The starting design was an antibody Fv directed against a YutD family protein from the Terrabacteria group, possibly a single domain of that protein.

Target sequence: MIIVNGKVFELVKEYREAFNEQVFREKYTEALDKYDVIVGDISSNILRLKGFTTKDPTSPNYVKNIPDYINESCNYNCPYFILKRVKNNE

Starting design: VH: QVQLVQSGAEVKKPGASVKVSCKASGYTFDKFDISWVRQAPGQGIEWMGWISPYLGLTNYAQKVQGRVTMTTDRSTSTAYMDLRSLRSDDTAVYYCARENTINSPDNEEAYGMDVWGQGTTVTVSS VL: DVVMTQSPLSLPVTLGQPASISCRSSQSLQDSSGNNYLNWFQQRPGQSPRRLIYKGTNRASGVPDRFSGSGSGTDFTLKISRVEAEDVGFYYCMQDFSTEKTFGGGTKVEIK

Modelled complex:
């Protein structure tokens, strides 16, 4: 479980050791607060974070767009991870 | 004990579809992907794609893109692979395999395709 | 596509003697942390594949210590230090570095 800014996340997919908790905390911003899924990718040695949602199929950030994001926006064999928000209980 | 148990052998005609099931037990189904591969008689192994049950995400090999659909039923811990528009060269043994892409010091051995189903023979002939 | 090339295609061995199988990839399978995304599988006659080695060198649980993996980057080797009768079958390398996983063509191990 990962806790950042009072929010709890679970790592649900990691490709090529992409996830570093400290770097994730450093890159996390309040702009991501409205999303329940976060994709991180490492392109040109820089971690990028993008928020996705499970709740609105019409959103350009709907979770079914994650594979297209990775394939189009990541470099070939880009390391990436996916976090899912879990209940905020405390 | 971790197990993947697949549905039985199928004989199909060209143009038909086949749906192979893969029932998982002995682990938390949502924590791992299921990959599907096939092996034609006397030949090597070809990866077909994976499905991630937790978010319903799929990634298909380009060779079968458009003809394959992978699904899960999380309530029964079962994965399905539906291959349509069958041809004679789809004759193969189809396997499901559990896959973990998360590197974890606590369970590093689970990484990759660590557990395989027994295989399902699909024969496509006139 | 990452192309995986195995050699030899057929490997007749004498019981108790060592065996060595080579796997070469068309591009590096090593990440920036030094992990090599190369796996070895054994398929005994009439059985599904069984994982022997993961991440290039790590022996899976229940795999005898006569099996070892070595190599990095593009060149990998599976060794059997003393071949036993139960080792007959096909051996496959597989890369999971890229999103499209690919297998080597296989090596048939048989007893002379």
């Amino acid at each position: 479980m990962i806790i950042v800014n009072g929010k709890v996340f679970e790592l649900v997919k990691e490709y090529r050791e992409a996830f570093n908790e400290q770097v994730f905390r450093e890159k996390y911003t309040e702009a991501l607060d409205k999303y329940d899924v976060i994709v991180g990718d490492i392109s040109s040695n820089i971690l990028r974070l993008k928020g996705f949602t499970t709740k609105d199929p019409t959103s350009p950030n709907y979770v079914k767009n994650i594979p297209d994001y990775i394939n189009e926006s990541c470099n070939y064999n880009c390391p990436y991870f996916i976090l899912k928000r879990v209940k905020n209980n405390e | 004990q971790v197990q993947l148990v697949q549905s039985g052998a199928e004989v199909k005609k060209p143009g038909a579809s086949v749906k192979v099931s893969c029932k998982a037990s002995g682990y938390t189904f949502d924590k791992f992907d299921i990959s599907w591969v096939r092996q034609a008689p006397g030949q090597g192994i070809e990866w077909m794609g994976w499905i991630s049950p937790y978010l319903g995400l799929t990634n298909y090999a380009q060779k079968v893109q458009g003809r394959v659909t992978m699904t899960t039923d999380r309530s029964t811990s079962t994965a399905y692979m539906d291959l349509r528009s069958l041809r004679s060269d789809d004759t193969a043994v189809y396997y499901c395999a559990r896959e973990n892409t998360i590197n974890s010091p606590d369970n590093e051995e689970a990484y990759g395709m660590d557990v395989w189903g027994q295989g399902t023979t699909v024969t496509v002939s006139s | 596509d990452v192309v995986m090339t195995q050699s030899p295609l057929s490997l007749p061995v004498t019981l108790g003697q060592p065996a060595s199988i080579s796997c070469r990839s068309s591009q590096s399978l090593q990440d920036s942390s030094g992990n090599n995304y190369l796996n070895w599988f054994q398929q005994r006659p009439g059985q599904s594949p069984r994982r022997l080695i993961y991440k290039g060198t790590n022996r899976a649980s229940g795999v005898p210590d006569r099996f070892s993996g070595s190599g990095s980057g593009t060149d990998f080797t599976l060794k059997i230090s003393r071949v036993e009768a139960e080792d007959v079958g096909f051996y496959y390398c597989m890369q999971d570095f890229s999103t499209e996983k690919t297998f080597g063509g296989g090596t048939k191990v048989e007893i002379k």

All structures and binding effects described here were computed and would need to be confirmed by experiment. Binder residues carry the prefix H: (heavy chain) or L: (light chain), target residues carry none, and numbering is sequential along each chain.

The Fv lay along the target strand running from Glu10 to Tyr15. H:Lys31 and H:Asp33 formed salt bridges with Glu10 and Lys13, while CDR-H3 hydrogen-bonded to Glu14 and laid H:Ile102 against the strand. In CDR-H2, H:Trp50 packed against Lys13, H:Tyr54 against Val12 and Lys84, H:Leu55 against Val37 and Lys84, and H:Leu57 against Ile66 in a helix. The light chain met Tyr15, Tyr76 and the loop residues Arg16 and Glu17.

## Variant 1: H:102 and L:31

H:Ile102 to Phe with L:Asp31 to Tyr was predicted to be unfavorable for binding. The isoleucine, in CDR-H3, had rested along Leu11 to Glu14, and the aspartate, in CDR-L1, had sat near the like-charged Glu17. Although removing that charge might have relieved repulsion, the variant could not be placed reliably on the target. Either new ring may have been too bulky.

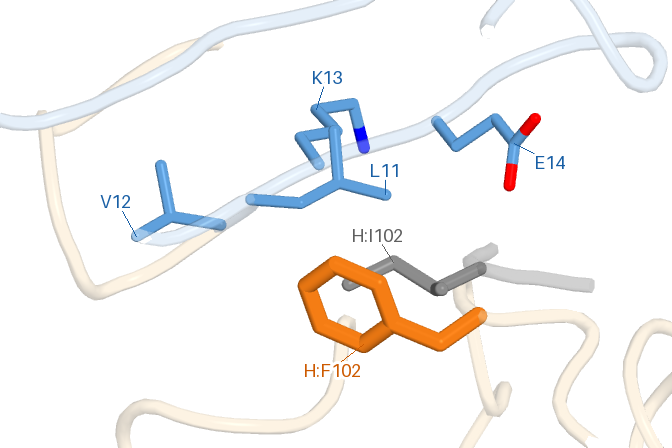
H:Ile102 to Phe beside Leu11 to Glu14, with the old side chain in gray, the new one in orange and target residues in blue. These views use one predicted model apiece and draw its polar contacts as dashes; the discussion ignores those that don't recur across predictions.

## Variant 2: H:55

For this binder, H:Leu55 to Lys was predicted to hinder binding severely, and no dependable pose emerged. The leucine had packed against Val37 and Lys84. A lysine would bring positive charge beside both a hydrophobic residue and another lysine, which plausibly explained the loss.

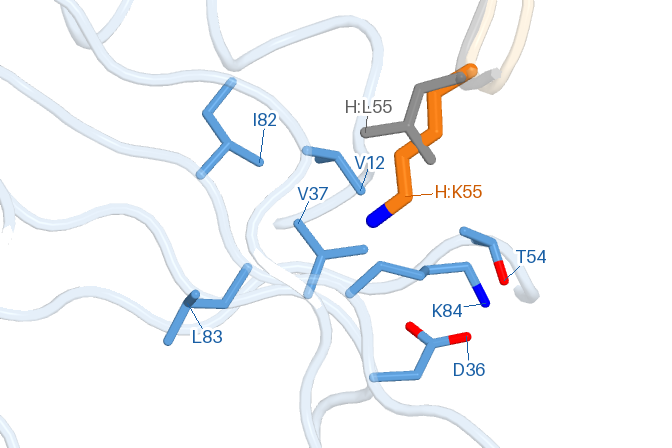
H:Leu55 to Lys, overlaid on the earlier pose, near Val37, Ile82 and Lys84.

## Variant 3: L:99

Incorporating L:Thr99 to Pro in CDR-L3 left predicted affinity about the same. A backbone hydrogen bond to Tyr15 gave way to packing against Tyr76 and Asn77. The L:Phe97 backbone also gained a hydrogen bond to Asn77, while H:Leu55 lost touch with Lys84. These changes apparently balanced, and the starting design remained the running best.

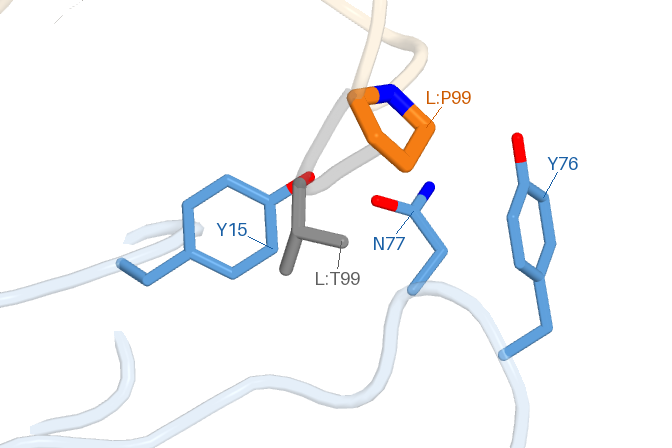
L:Thr99 to Pro beside Tyr15, Tyr76 and Asn77.

## Variant 4: L:37 and L:97

L:Tyr37 to Phe with L:Phe97 to Tyr likely disfavored complex formation, according to the model. Both original rings had packed against Arg16, and the L:Phe97 backbone had bonded to Tyr15. The pair merely removed a hydroxyl from one ring and added one to the other, yet the pose became too uncertain to show which change mattered.

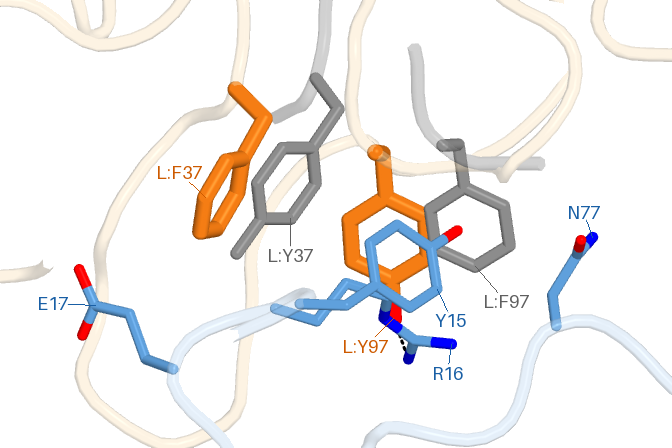
L:Tyr37 to Phe and L:Phe97 to Tyr near Tyr15, Arg16 and Glu17.

## Variant 5: H:33 and L:31

H:Asp33 to Tyr with L:Asp31 to Tyr was computed to be strongly unfavorable, and gave no trustworthy pose. A neutral ring at H:33, in CDR-H1, could not replace the salt bridge to Lys13. This was a plausible cause, although the tyrosine at L:31, facing Glu17, had also been present in variant 1 and may have contributed.

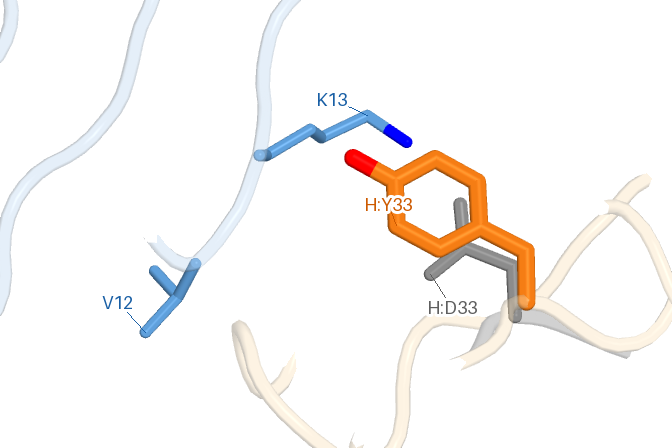
H:Asp33 to Tyr, overlaid on the earlier pose, beside Val12 and Lys13.

## Variant 6: H:57 and H:104

For this binder, H:Leu57 to Ile with H:Ser104 to Arg was predicted to help binding. The isoleucine kept the contact with Ile66 and extended it to Pro67. In CDR-H3, where the serine had made no lasting contact, the long, positive arginine formed a salt bridge with Glu14. Together these gains seemed to outweigh the loss of the H:Lys31 bridge to Glu10 and the H:Leu55 contact with Val37. This variant became the running best.

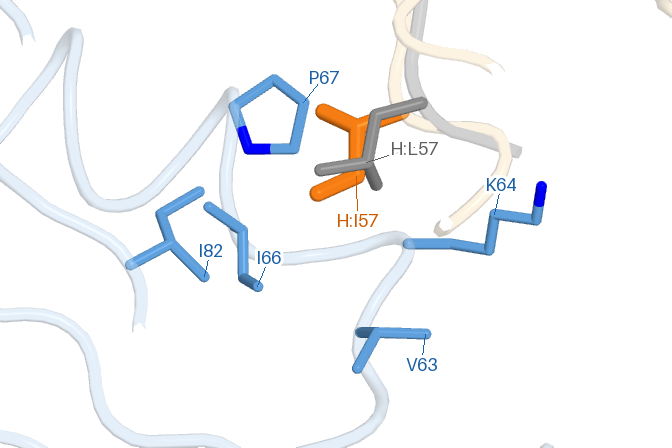
H:Leu57 to Ile beside Val63, Ile66 and Pro67.

## Variant 7: H:101 and L:97

Incorporating H:Thr101 to Arg and L:Phe97 to His reduced predicted affinity. In the running best, the threonine had hydrogen-bonded to the backbones of Val12 and Glu14 and packed against Lys13. Arginine kept those bonds but packed against Val12 instead, while histidine retained the contacts with Tyr15 and Arg16 and added a hydrogen bond to Arg16. Positive charge near Lys13 may have been costly, but the contacts offered no clear explanation.

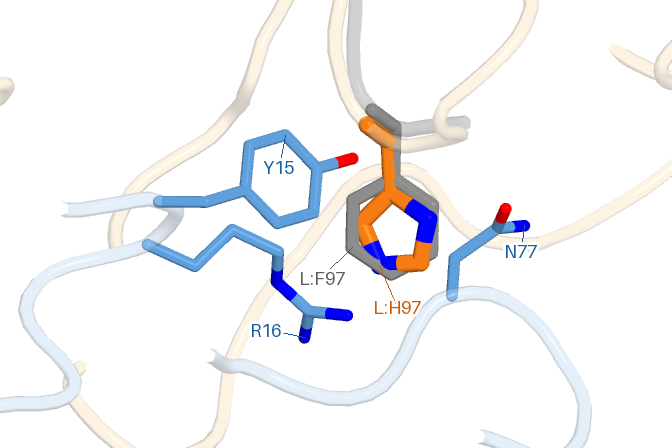
L:Phe97 to His beside Tyr15, Arg16 and Asn77.

## Variant 8: H:101 and L:97

H:Thr101 to Ile with L:Phe97 to Tyr likely disfavored formation of the modelled complex. Isoleucine packed against Val12 and Lys13 but, lacking a hydroxyl, lost the hydrogen bond to the Val12 backbone. The tyrosine added a hydrogen bond to Arg16, and H:Lys31 regained Glu10, without making up the deficit. A small polar residue may have suited H:101 best, although both replacements there were accompanied by a change at L:97.

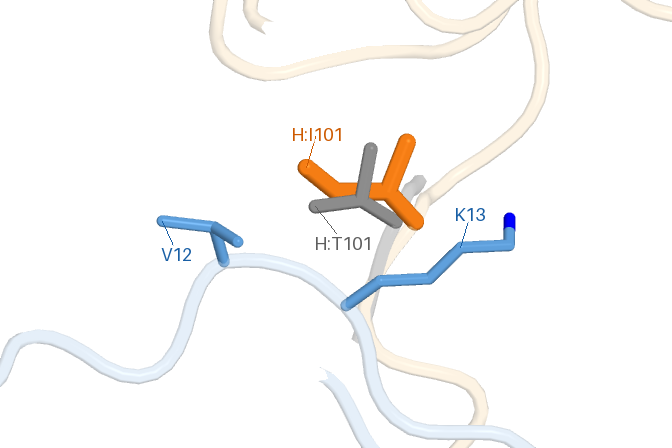
H:Thr101 to Ile beside Val12 and Lys13.

## Variant 9: H:50 and H:57

H:Trp50 to Phe with H:Ile57 to Tyr was predicted to be unfavorable. The smaller ring at H:50 only grazed Lys13, against which the tryptophan had packed. Tyrosine at H:57 kept Pro67 but lost Ile66. Both sites thus gave up packing, and either could have been responsible.

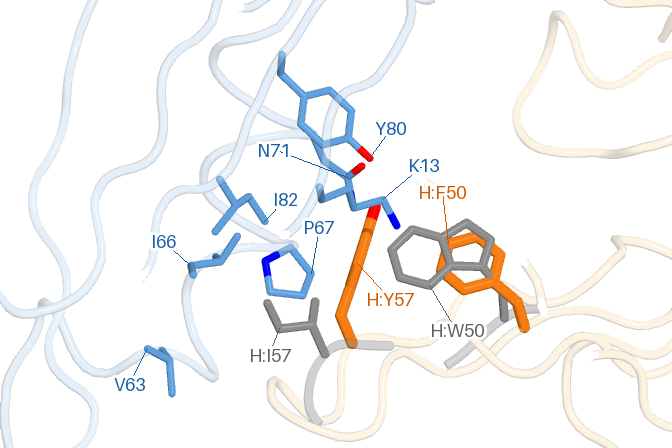
H:Trp50 to Phe and H:Ile57 to Tyr near Lys13, Ile66 and Pro67.

## Variant 10: H:54

For this binder, H:Tyr54 to Met was roughly neutral for predicted binding. Methionine preserved the packing against Val12 and Lys84 but lost the tyrosine's hydrogen bond to Glu10. Nonpolar contact therefore appeared to matter more here than the ring or its hydroxyl. The running best was unchanged.

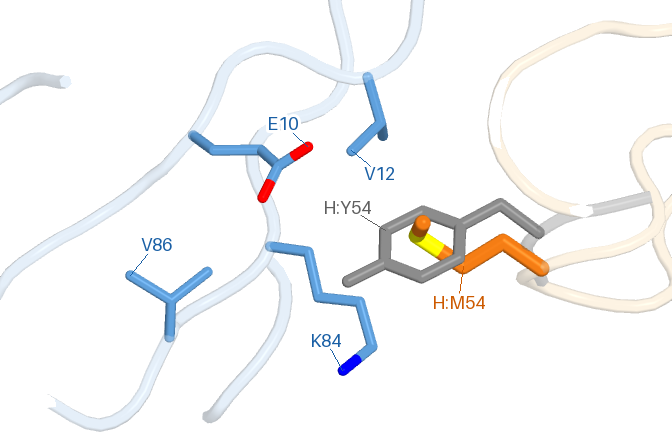
H:Tyr54 to Met among Glu10, Val12, Lys84 and Val86.

## Variant 11: L:37

Incorporating L:Tyr37 to Ile in CDR-L1 lowered computed affinity. The tyrosine had packed against Arg16, whereas the shorter isoleucine made no consistent target contact. L:Ser32 and L:Ser33 gained hydrogen bonds to Glu17, but L:Thr99 lost its backbone bond to Asn77. Tyrosine probably suited the site because its long, flat side chain could reach the arginine.

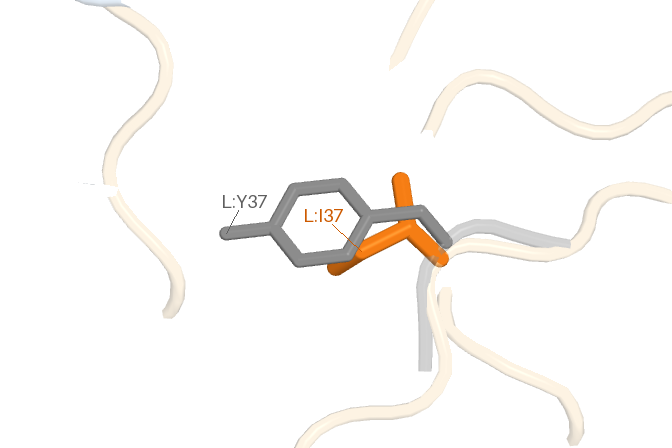
L:Tyr37 to Ile, with the old binder overlaid on the new pose and no target residue close enough to draw.

## Variant 12: H:58

H:Thr58 to Ala likely favored complex formation, according to the prediction. Both residues only brushed Pro67, so the benefit appeared to be indirect. On either side, H:Ile57 gained packing against Val63 and H:Asn59 against Pro67, suggesting that the smaller residue let CDR-H2 settle against the helical surface. This variant became the running best.

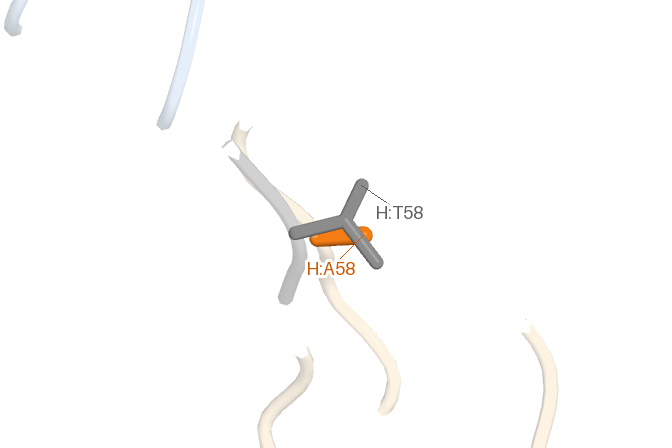
H:Thr58 to Ala, with no target residue close enough to draw.

## Variant 13: H:102 and H:103

H:Ile102 to Val with H:Asn103 to Pro had essentially no effect on predicted binding. Valine maintained the packing against Leu11 and Val12 and also met Lys13. The asparagine had only skimmed Glu14 to Glu17 in the running best, so proline, which skimmed Glu14, displaced little. H:Arg104 lost a hydrogen bond to the Phe19 backbone, and the pair was not carried forward.

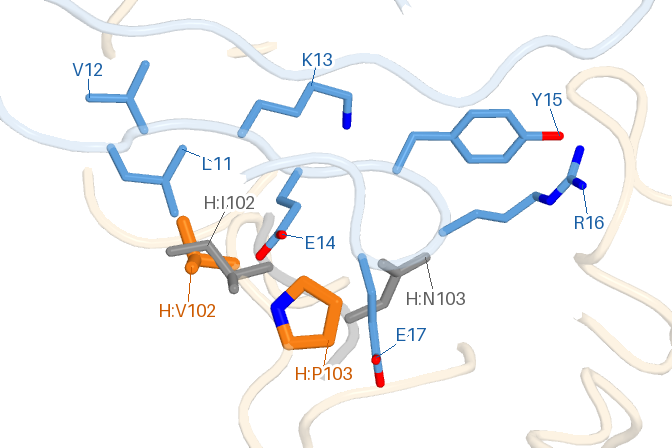
H:Ile102 to Val and H:Asn103 to Pro along Leu11 to Glu17.

## Variant 14: H:102 and H:104

For this binder, H:Ile102 to Phe with H:Arg104 to Ser was predicted to hinder binding greatly. Phenylalanine kept Leu11 but exchanged Val12 for Glu14. Serine lost the arginine's packing and salt bridge with Glu14, along with its bond to the Phe19 backbone. A new backbone hydrogen bond from L:Phe97 to Arg16 did not compensate. Losing the arginine was probably costly, but the same phenylalanine had featured in variant 1 and may have shared the blame.

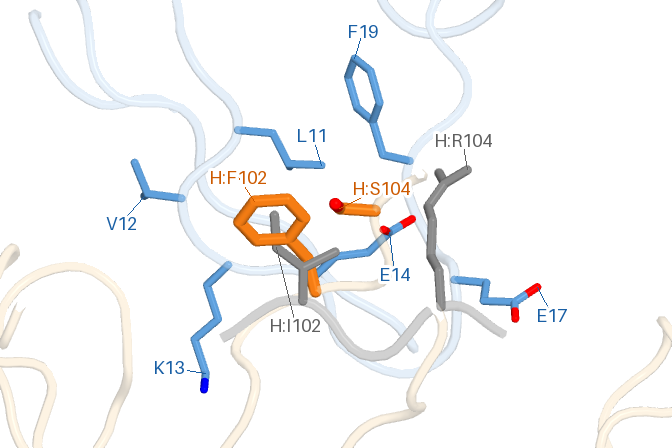
H:Ile102 to Phe and H:Arg104 to Ser near Leu11, Val12, Glu14 and Phe19.

## Variant 15: H:52 and H:56

Incorporating H:Ser52 to Leu and H:Gly56 to Asp in CDR-H2 boosted predicted affinity. The serine had made no stable contact, whereas leucine reached Val12 and Lys13. The glycine had scarcely met Lys64, whereas aspartate formed a salt bridge and a backbone hydrogen bond with it. H:Leu55 shifted from Ile82 back to Val37 and Lys84, and H:Asn59 lost Pro67. Added packing and charge pairing may both have helped, and this variant became the running best.

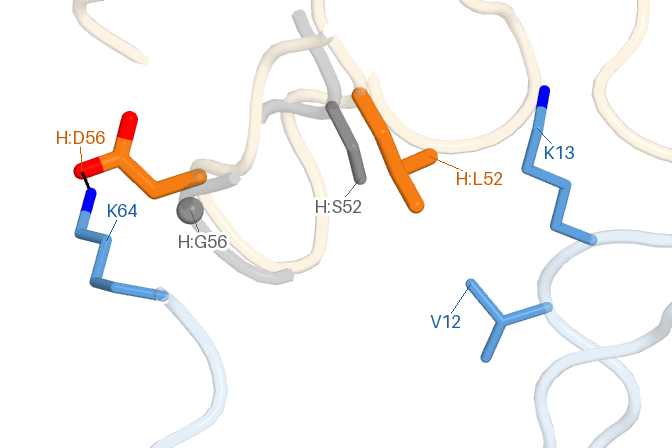
H:Ser52 to Leu and H:Gly56 to Asp beside Val12, Lys13 and Lys64.

## Variant 16: H:59

H:Asn59 to Gln likely left formation of the modelled complex unaffected. The longer amide kept the hydrogen bond to Asn71, suggesting that either length could serve. H:Asp56 gained packing against Lys64 while H:Thr101 lost packing against Lys13, and the substitution was not retained.

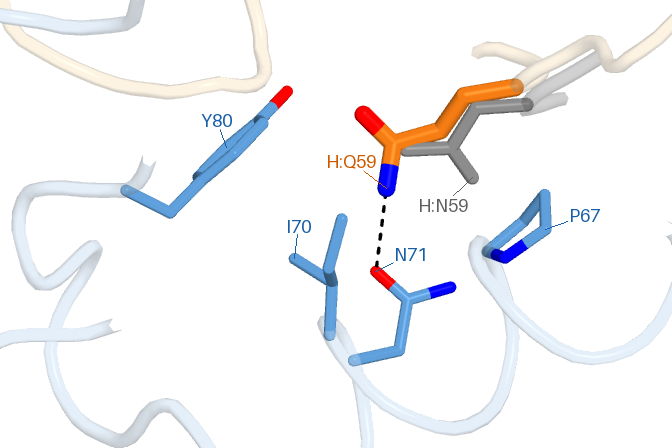
H:Asn59 to Gln near Pro67, Ile70, Asn71 and Tyr80.

## What the predictions favored

The best design overall was variant 15, which carried H:Ser52 to Leu, H:Gly56 to Asp, H:Leu57 to Ile, H:Thr58 to Ala and H:Ser104 to Arg. It was predicted to bind far better than the starting design, with a confidently modelled interface.

Final design: VH: QVQLVQSGAEVKKPGASVKVSCKASGYTFDKFDISWVRQAPGQGIEWMGWILPYLDIANYAQKVQGRVTMTTDRSTSTAYMDLRSLRSDDTAVYYCARENTINRPDNEEAYGMDVWGQGTTVTVSS VL: DVVMTQSPLSLPVTLGQPASISCRSSQSLQDSSGNNYLNWFQQRPGQSPRRLIYKGTNRASGVPDRFSGSGSGTDFTLKISRVEAEDVGFYYCMQDFSTEKTFGGGTKVEIK

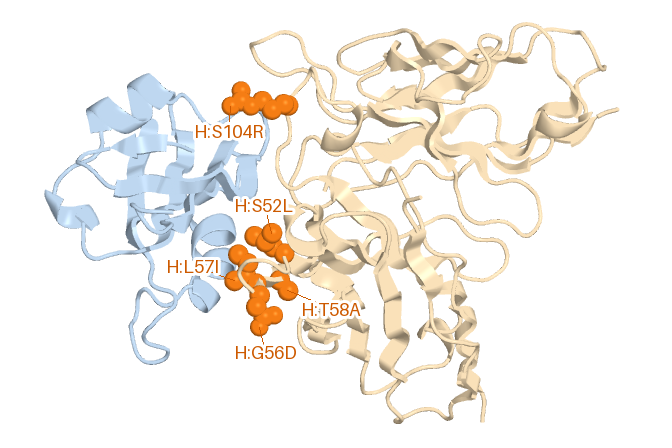
The final complex, with the target in pale blue, the binder in pale orange and the side chains that differ from the start as orange spheres.

The predictions favored a binder that followed the Glu10 to Tyr15 strand and answered the target's charges, with H:Lys31 facing Glu10, H:Asp33 facing Lys13, H:Arg104 facing Glu14 and H:Asp56 facing Lys64 in a helix. Around Val12 and Lys13, they favored tryptophan at H:50, leucine at H:52, tyrosine or methionine at H:54, threonine at H:101 and isoleucine or valine at H:102. CDR-H2 did best with leucine at H:55 against Val37 and Lys84, isoleucine at H:57 against Val63, Ile66 and Pro67, a small alanine at H:58, and an amide at H:59 for Asn71. On the light chain, L:Tyr37 and L:Phe97 packed against Arg16, while the CDR-L3 backbone held Tyr15.

The clearest things to avoid were lysine at H:55 and isoleucine at L:37, each tested alone. Evidence from paired substitutions was less certain, but it argued against giving up the salt bridges to Lys13 or Glu14, shrinking H:50, enlarging H:101, making L:97 more polar, or placing aromatic rings at H:57, H:102 or L:31.